The binder covers a patch of short helices and loops on Rpo4, a subunit of DNA-directed RNA polymerase from a Candidatus Aenigmatarchaeota archaeon. Tyrosine, threonine and leucine side chains form the middle of the patch, with charged residues on either side. The binder is a nanobody (VHH), and residues are numbered sequentially along each chain. All structures and changes in binding described here are computed, and none is measured.

Target sequence: MEIINEQPITFAEAKEIMEKRSKKSRNLAYEQNNALEHLSKFTKLSAKDVLKLKEELSKIQKLKAEHIVQICNLLPTTKDELRAILYKDYTLFEDSELNTVLEAVKKFL

Starting nanobody: QVQLVESGGALVQPGGSLRLSCAASGFTLSNAVIRWYRQAPGKEREWVAGMDVGYGVISYEDSVKGRFTISRDDARNTVYLQMNSLKPEDTAVYYCNVRSDGSYWGQGTQVTVSS

A model of the two together, with the target as the first chain:
Amino acid sequence: MEIINEQPITFAEAKEIMEKRSKKSRNLAYEQNNALEHLSKFTKLSAKDVLKLKEELSKIQKLKAEHIVQICNLLPTTKDELRAILYKDYTLFEDSELNTVLEAVKKFL
Amino acid sequence: QVQLVESGGALVQPGGSLRLSCAASGFTLSNAVIRWYRQAPGKEREWVAGMDVGYGVISYEDSVKGRFTISRDDARNTVYLQMNSLKPEDTAVYYCNVRSDGSYWGQGTQVTVSS
């Protein structure tokens, strides 16, 4: 069995994909409309702004792709919120690195 | 006033074991993040192991997994690093770090692994 590379996607990116489908088809299924409504409740940033934040966060080598997606989705503003996201990897990060992440997020709030 | 004092560093032969202690005073460890670092001569200080007491999570750097064990004794307000199967590459000054309302460091304890 061959494993294909999987990359996580943020809520904002998923929302943009579904909105493009909505523009191409005026007859969205009831389930698709429900999913779009739920994504709209959880997305605080546009897909464009999320991509900018992802680019800044990718410069921080200790962050894994799954960390970056969760940071973009949850927009942590405190070390405690970031601690919950980083979980097992939290003890690896220096205070200055944690502050860099939090300051990057704050630029988009 | 927060203080951390490491002890237990020694000269030991390859394959030997040591237990390092980090005694904390001026605060309790109950919700702290505890880390062990080491610094070999001419090298940058590197992370070795960490314990997030609040979440109950322990992590190790790959080169020490299975050989080093971090633990704590709440009654003595002390953190331990048990080091087994020591190698010459483990020679360094070992530092305890605690992150709570601030970040605190001890003075370090020397571990030398040599025949």

In the starting model, the binder's CDR1 residue Val33 rests against the target's Tyr90 and Thr91, while Arg35 hydrogen-bonds to the backbone of Thr91 and Phe93 and pairs with Glu94. From the framework, Tyr37 also meets Glu94, and Trp47 covers Thr91 and Leu92. CDR2 spans the target from Arg83 to Lys88, and CDR3 reaches Tyr90, Phe93 and Asp95. Each mutant is compared with the parent sequence, meaning the best design so far.

S59Y is expected to be a weaker binder than the parent sequence. Ser59, in CDR2, hydrogen-bonds to the backbone of the target's Lys88. The mutant cannot be placed reliably, so its contacts are unknown, but tyrosine probably holds its hydroxyl too far out to replace that bond.

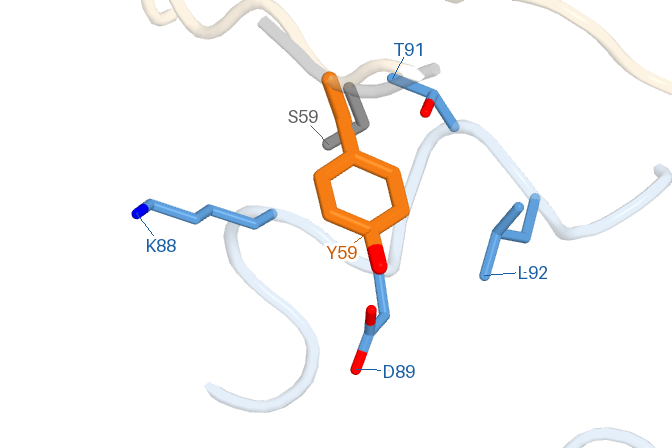
S59Y beside the target's Lys88, Asp89, Thr91 and Leu92, with the old side chain in gray, the new one in orange and target residues in blue. The close-ups each come from a single predicted structure, whose polar contacts are dashed; only those that persist from model to model count as bonds in the text.

With V33L, predicted affinity is lower. Valine fits against the target's Tyr90 and Thr91, whereas the leucine version yields no dependable complex. Both are hydrophobic, which points to size or shape as the problem.

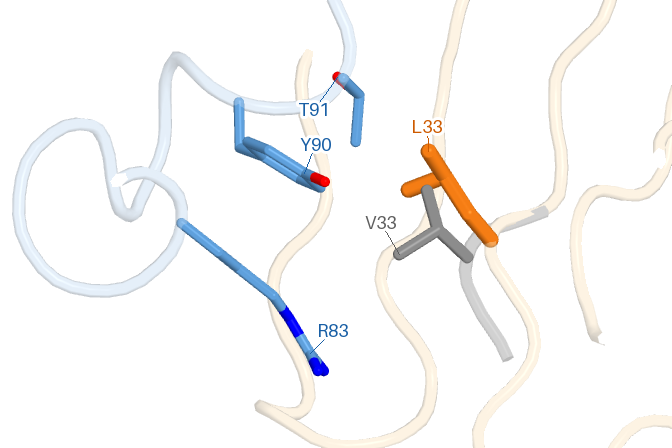
V33L with the target's Arg83, Tyr90 and Thr91.

D52M underperforms in silico. Asp52, in CDR2, forms a salt bridge with the target's Arg83, and neutral methionine cannot supply one. That loss is a likely cause, though the mutant's position on the target is uncertain.

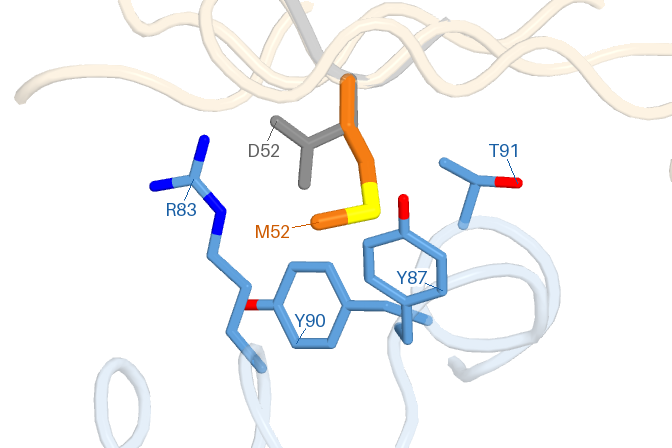
D52M laid onto the parent's pose, with the target's Arg83, Tyr87, Tyr90 and Thr91.

Y55E scores below the parent sequence. The CDR2 ring of Tyr55 lies across the target's Arg83, Ala84 and Tyr87, and the glutamate version has no well-defined fit. An acid near an arginine looks attractive, but it apparently cannot make up for a broad aromatic face.

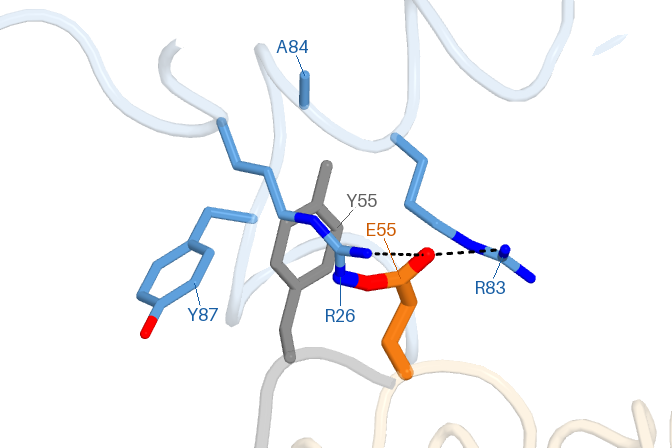
Y55E with the target's Arg26, Arg83, Ala84 and Tyr87.

N31Y lowers predicted affinity. Asn31, in CDR1, only grazes the target's Arg83, and the mutant gives no trustworthy arrangement. So faint a contact does not explain the result.

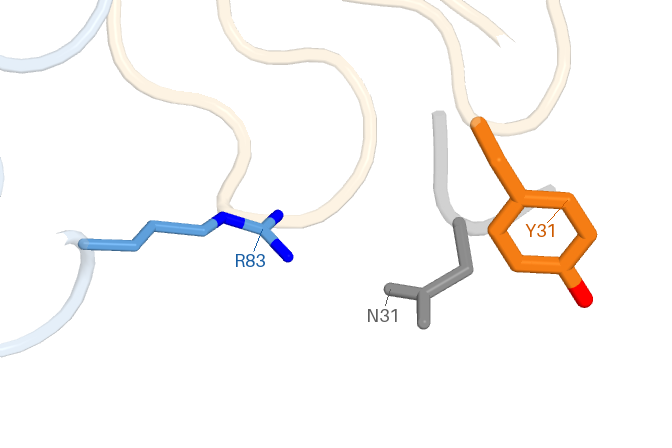
N31Y next to the target's Arg83.

V57T scores level with the parent sequence and is not kept. In CDR2, threonine leans on the target's Tyr87 and Lys88 just as valine does. The two have nearly the same branched shape, so the site seems to tolerate a hydroxyl without rewarding it.

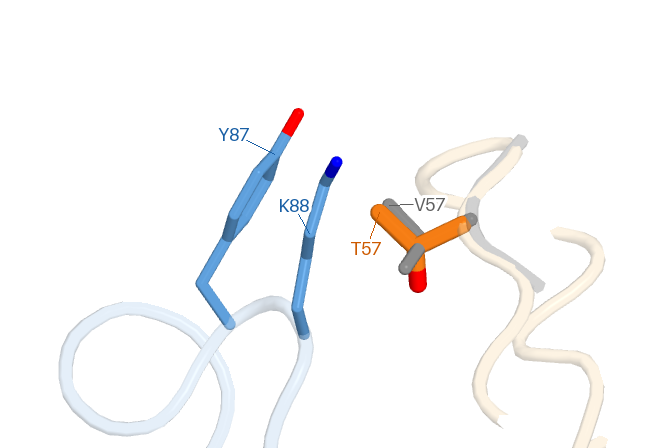
V57T against the target's Tyr87 and Lys88.

G50I is expected to bind more weakly. Gly50, in CDR2, just brushes the target's Thr91, and with isoleucine the complex is poorly defined. Glycine's light contact may reflect a lack of room for any side chain.

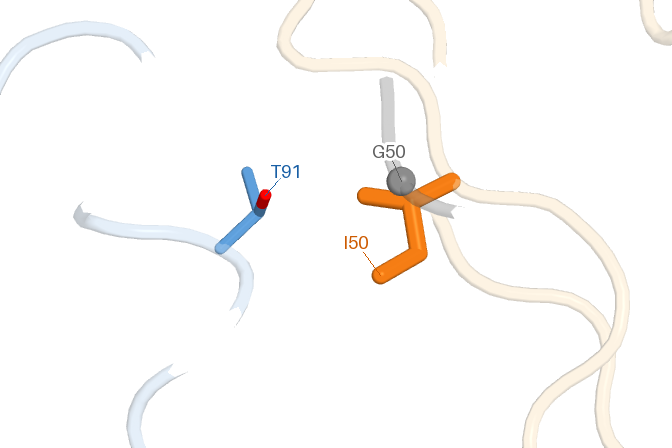
G50I next to the target's Thr91.

Predicted affinity falls with V57W. Valine's contacts with the target's Tyr87 and Lys88 give way to an uncertain placement. Since the similarly sized threonine is tolerated, tryptophan's bulk is the likely obstacle.

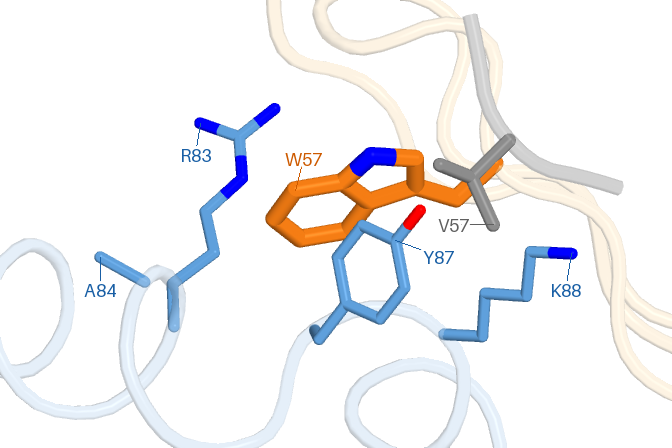
V57W with the target's Arg83, Ala84, Tyr87 and Lys88.

G50D also underperforms in silico, with no reliable model of the bound state. A charged and a hydrophobic side chain both doing worse than glycine supports the idea of tight space beside the target's Thr91.

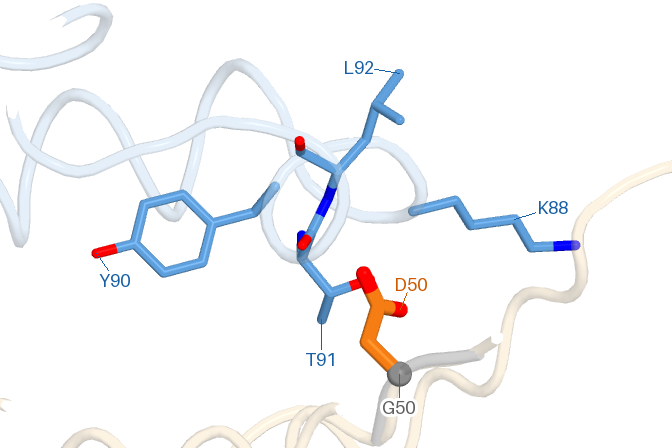
G50D laid onto the parent's pose, with the target's Lys88, Tyr90, Thr91 and Leu92.

R99W scores below the parent sequence. Arg99, in CDR3, lies against the target's Tyr90, hydrogen-bonds to the Phe93 backbone and forms a salt bridge with Asp95. The mutant settles into no clear position, and a large, rigid ring may be hard to fit among these partners.

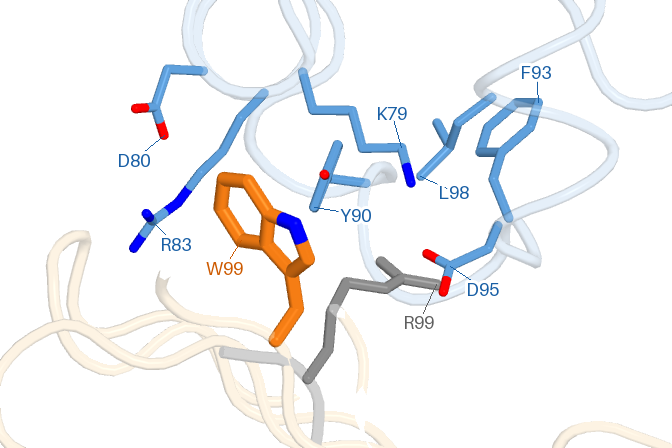
R99W with the target's Lys79, Asp80, Arg83, Tyr90, Phe93, Asp95 and Leu98.

G54R is expected to be a stronger binder and becomes the parent sequence. Gly54, in CDR2, hardly reaches the target's Arg83, but arginine runs alongside it and forms a salt bridge with the target's Asp80. Elsewhere, the binder's Asn31 gains a backbone hydrogen bond to Arg83, Val33 also meets Arg83, and Arg99 reaches Leu98, while Arg35 loses its salt bridge with Glu94. The added contacts appear to outweigh both that loss and the closeness of two positive charges.

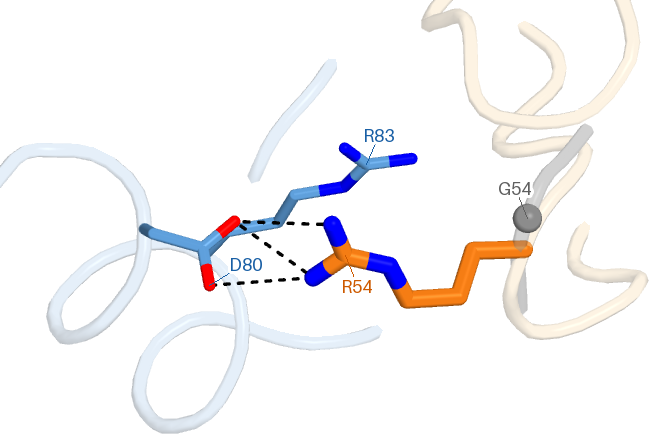
G54R with the target's Asp80 and Arg83.

S103N underperforms the new parent sequence in silico. Ser103, in CDR3, hydrogen-bonds to the target's Asp95, which asparagine only skims. The binder's Arg99 also comes away from Tyr90 and Leu98, although the salt bridge from Arg35 to Glu94 returns. The larger side chain may unsettle the way CDR3 sits.

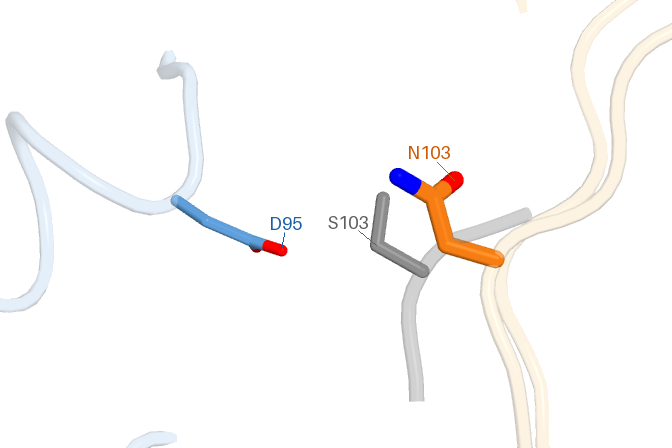
S103N next to the target's Asp95.

For R99K, predicted affinity is lower. Lysine keeps a salt bridge with the target's Asp95 but gives up arginine's contacts with Tyr90, Leu98 and the Phe93 backbone, and it comes close to the like-charged Lys79. The binder's Ser103 loses its hydrogen bond to Asp95 too. Pairing with Asp95 therefore seems insufficient by itself.

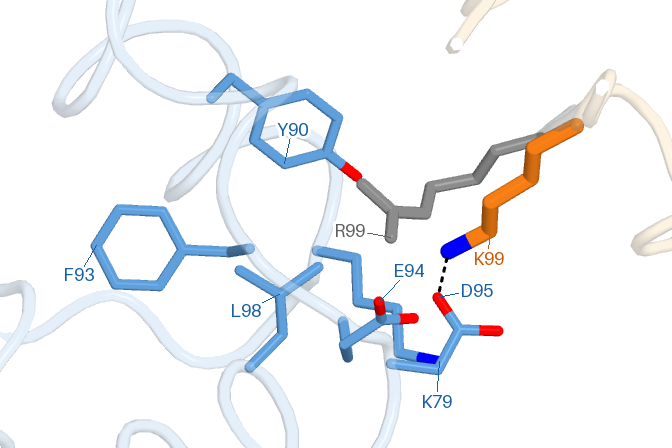
R99K with the target's Lys79, Tyr90, Phe93, Glu94, Asp95 and Leu98.

R54P is expected to be a far weaker binder. Proline cannot reproduce arginine's salt bridge with the target's Asp80 or its long contact with Arg83, and no dependable complex emerges. Its ring also restricts the backbone, which may distort CDR2.

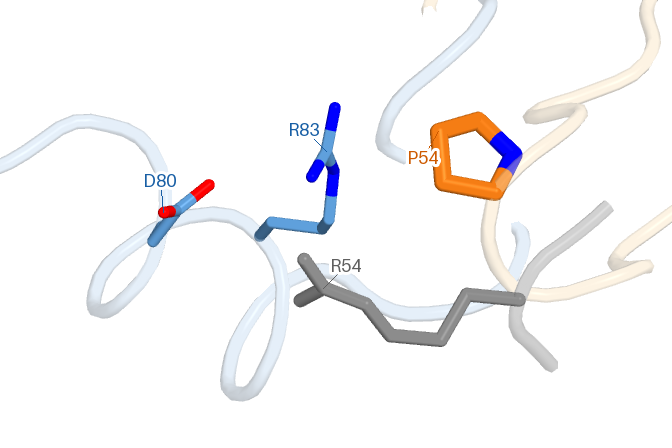
R54P with the target's Asp80 and Arg83.

V33M scores far below the parent sequence. Val33 now touches the target's Arg83 as well as Tyr90 and Thr91, and the methionine version cannot be positioned with any certainty. Even a flexible side chain seems too long here.

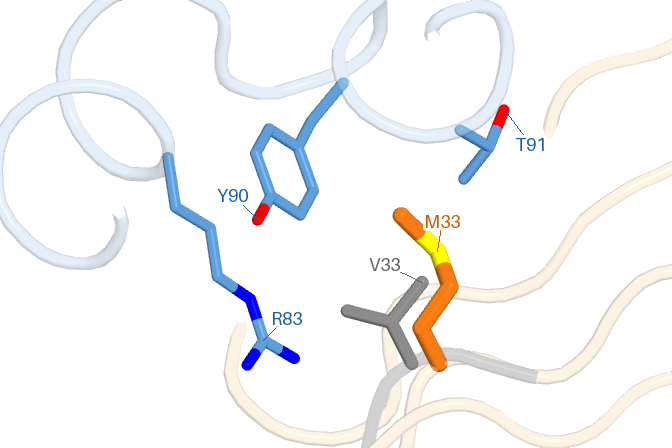
V33M with the target's Arg83, Tyr90 and Thr91.

With V33Y, predicted affinity is much lower, and the bound arrangement is again unresolved. Leucine, methionine and tyrosine all exceed valine in size, so the simplest reading is that the target's Arg83, Tyr90 and Thr91 leave little spare room.

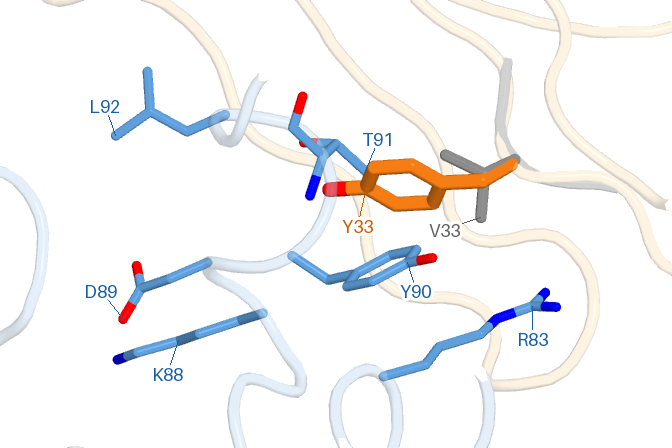
V33Y laid onto the parent's pose, with the target's Arg83, Lys88, Asp89, Tyr90, Thr91 and Leu92.

R99E outperforms the parent sequence in silico by a wide margin and is kept. Glutamate gives up arginine's links to the target's Asp95, Leu98 and Phe93, but stays against Tyr90 and hydrogen-bonds to it. The binder's Ala32 gains a backbone hydrogen bond to Arg83, and framework Arg45 forms a salt bridge with Glu94. Tyr37 and Ser103 lose their hydrogen bonds to Glu94 and Asp95, respectively, while remaining in contact with them.

The charge reversal may suit a site near the target's Lys79, although no salt bridge forms there. Engaging Tyr90 seems to matter more than pairing with Asp95, which fits the lysine result, but with so many contacts shifting, no single one can take the credit.

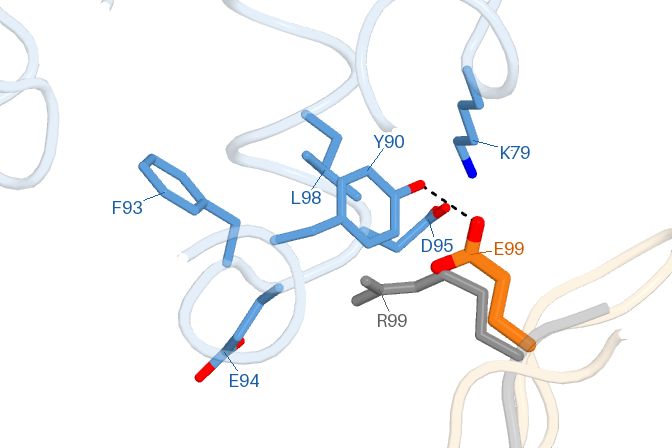
R99E with the target's Lys79, Tyr90, Phe93, Glu94, Asp95 and Leu98.

The best design overall is G54R+R99E. Its predicted affinity is far higher than that of the starting nanobody, and its interface is modelled with confidence.

Final nanobody: QVQLVESGGALVQPGGSLRLSCAASGFTLSNAVIRWYRQAPGKEREWVAGMDVRYGVISYEDSVKGRFTISRDDARNTVYLQMNSLKPEDTAVYYCNVESDGSYWGQGTQVTVSS

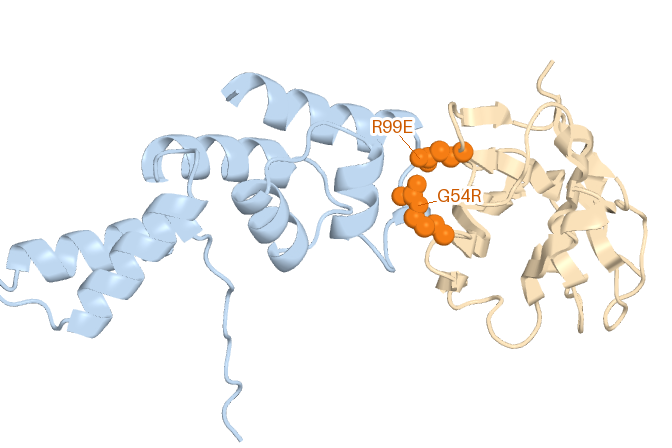
The whole final complex, with the target in pale blue, the binder in pale orange and the side chains changed by G54R+R99E as orange spheres.

Against this target, the predictions favor a binder that surrounds Arg83. That means an acid at binder position 52, an aromatic ring at 55 and a long, positive side chain at 54 that also reaches the target's Asp80, supported by backbone hydrogen bonds from binder residues 31 and 32. At position 99 they favor glutamate, bonded to the target's Tyr90, over arginine, lysine or tryptophan. The binder's Arg35 and Trp47 hold the stretch from Thr91 to Phe93, and its Tyr37 and Arg45 meet Glu94, though none of these four is tested by an edit.

Around those contacts, the predictions favor small side chains: valine at 33, glycine at 50, valine or threonine at 57, and serine at 59 and 103. The edits to avoid are added bulk at those positions, tyrosine at 31, proline at 54, and removal of the acid at 52 or the ring at 55.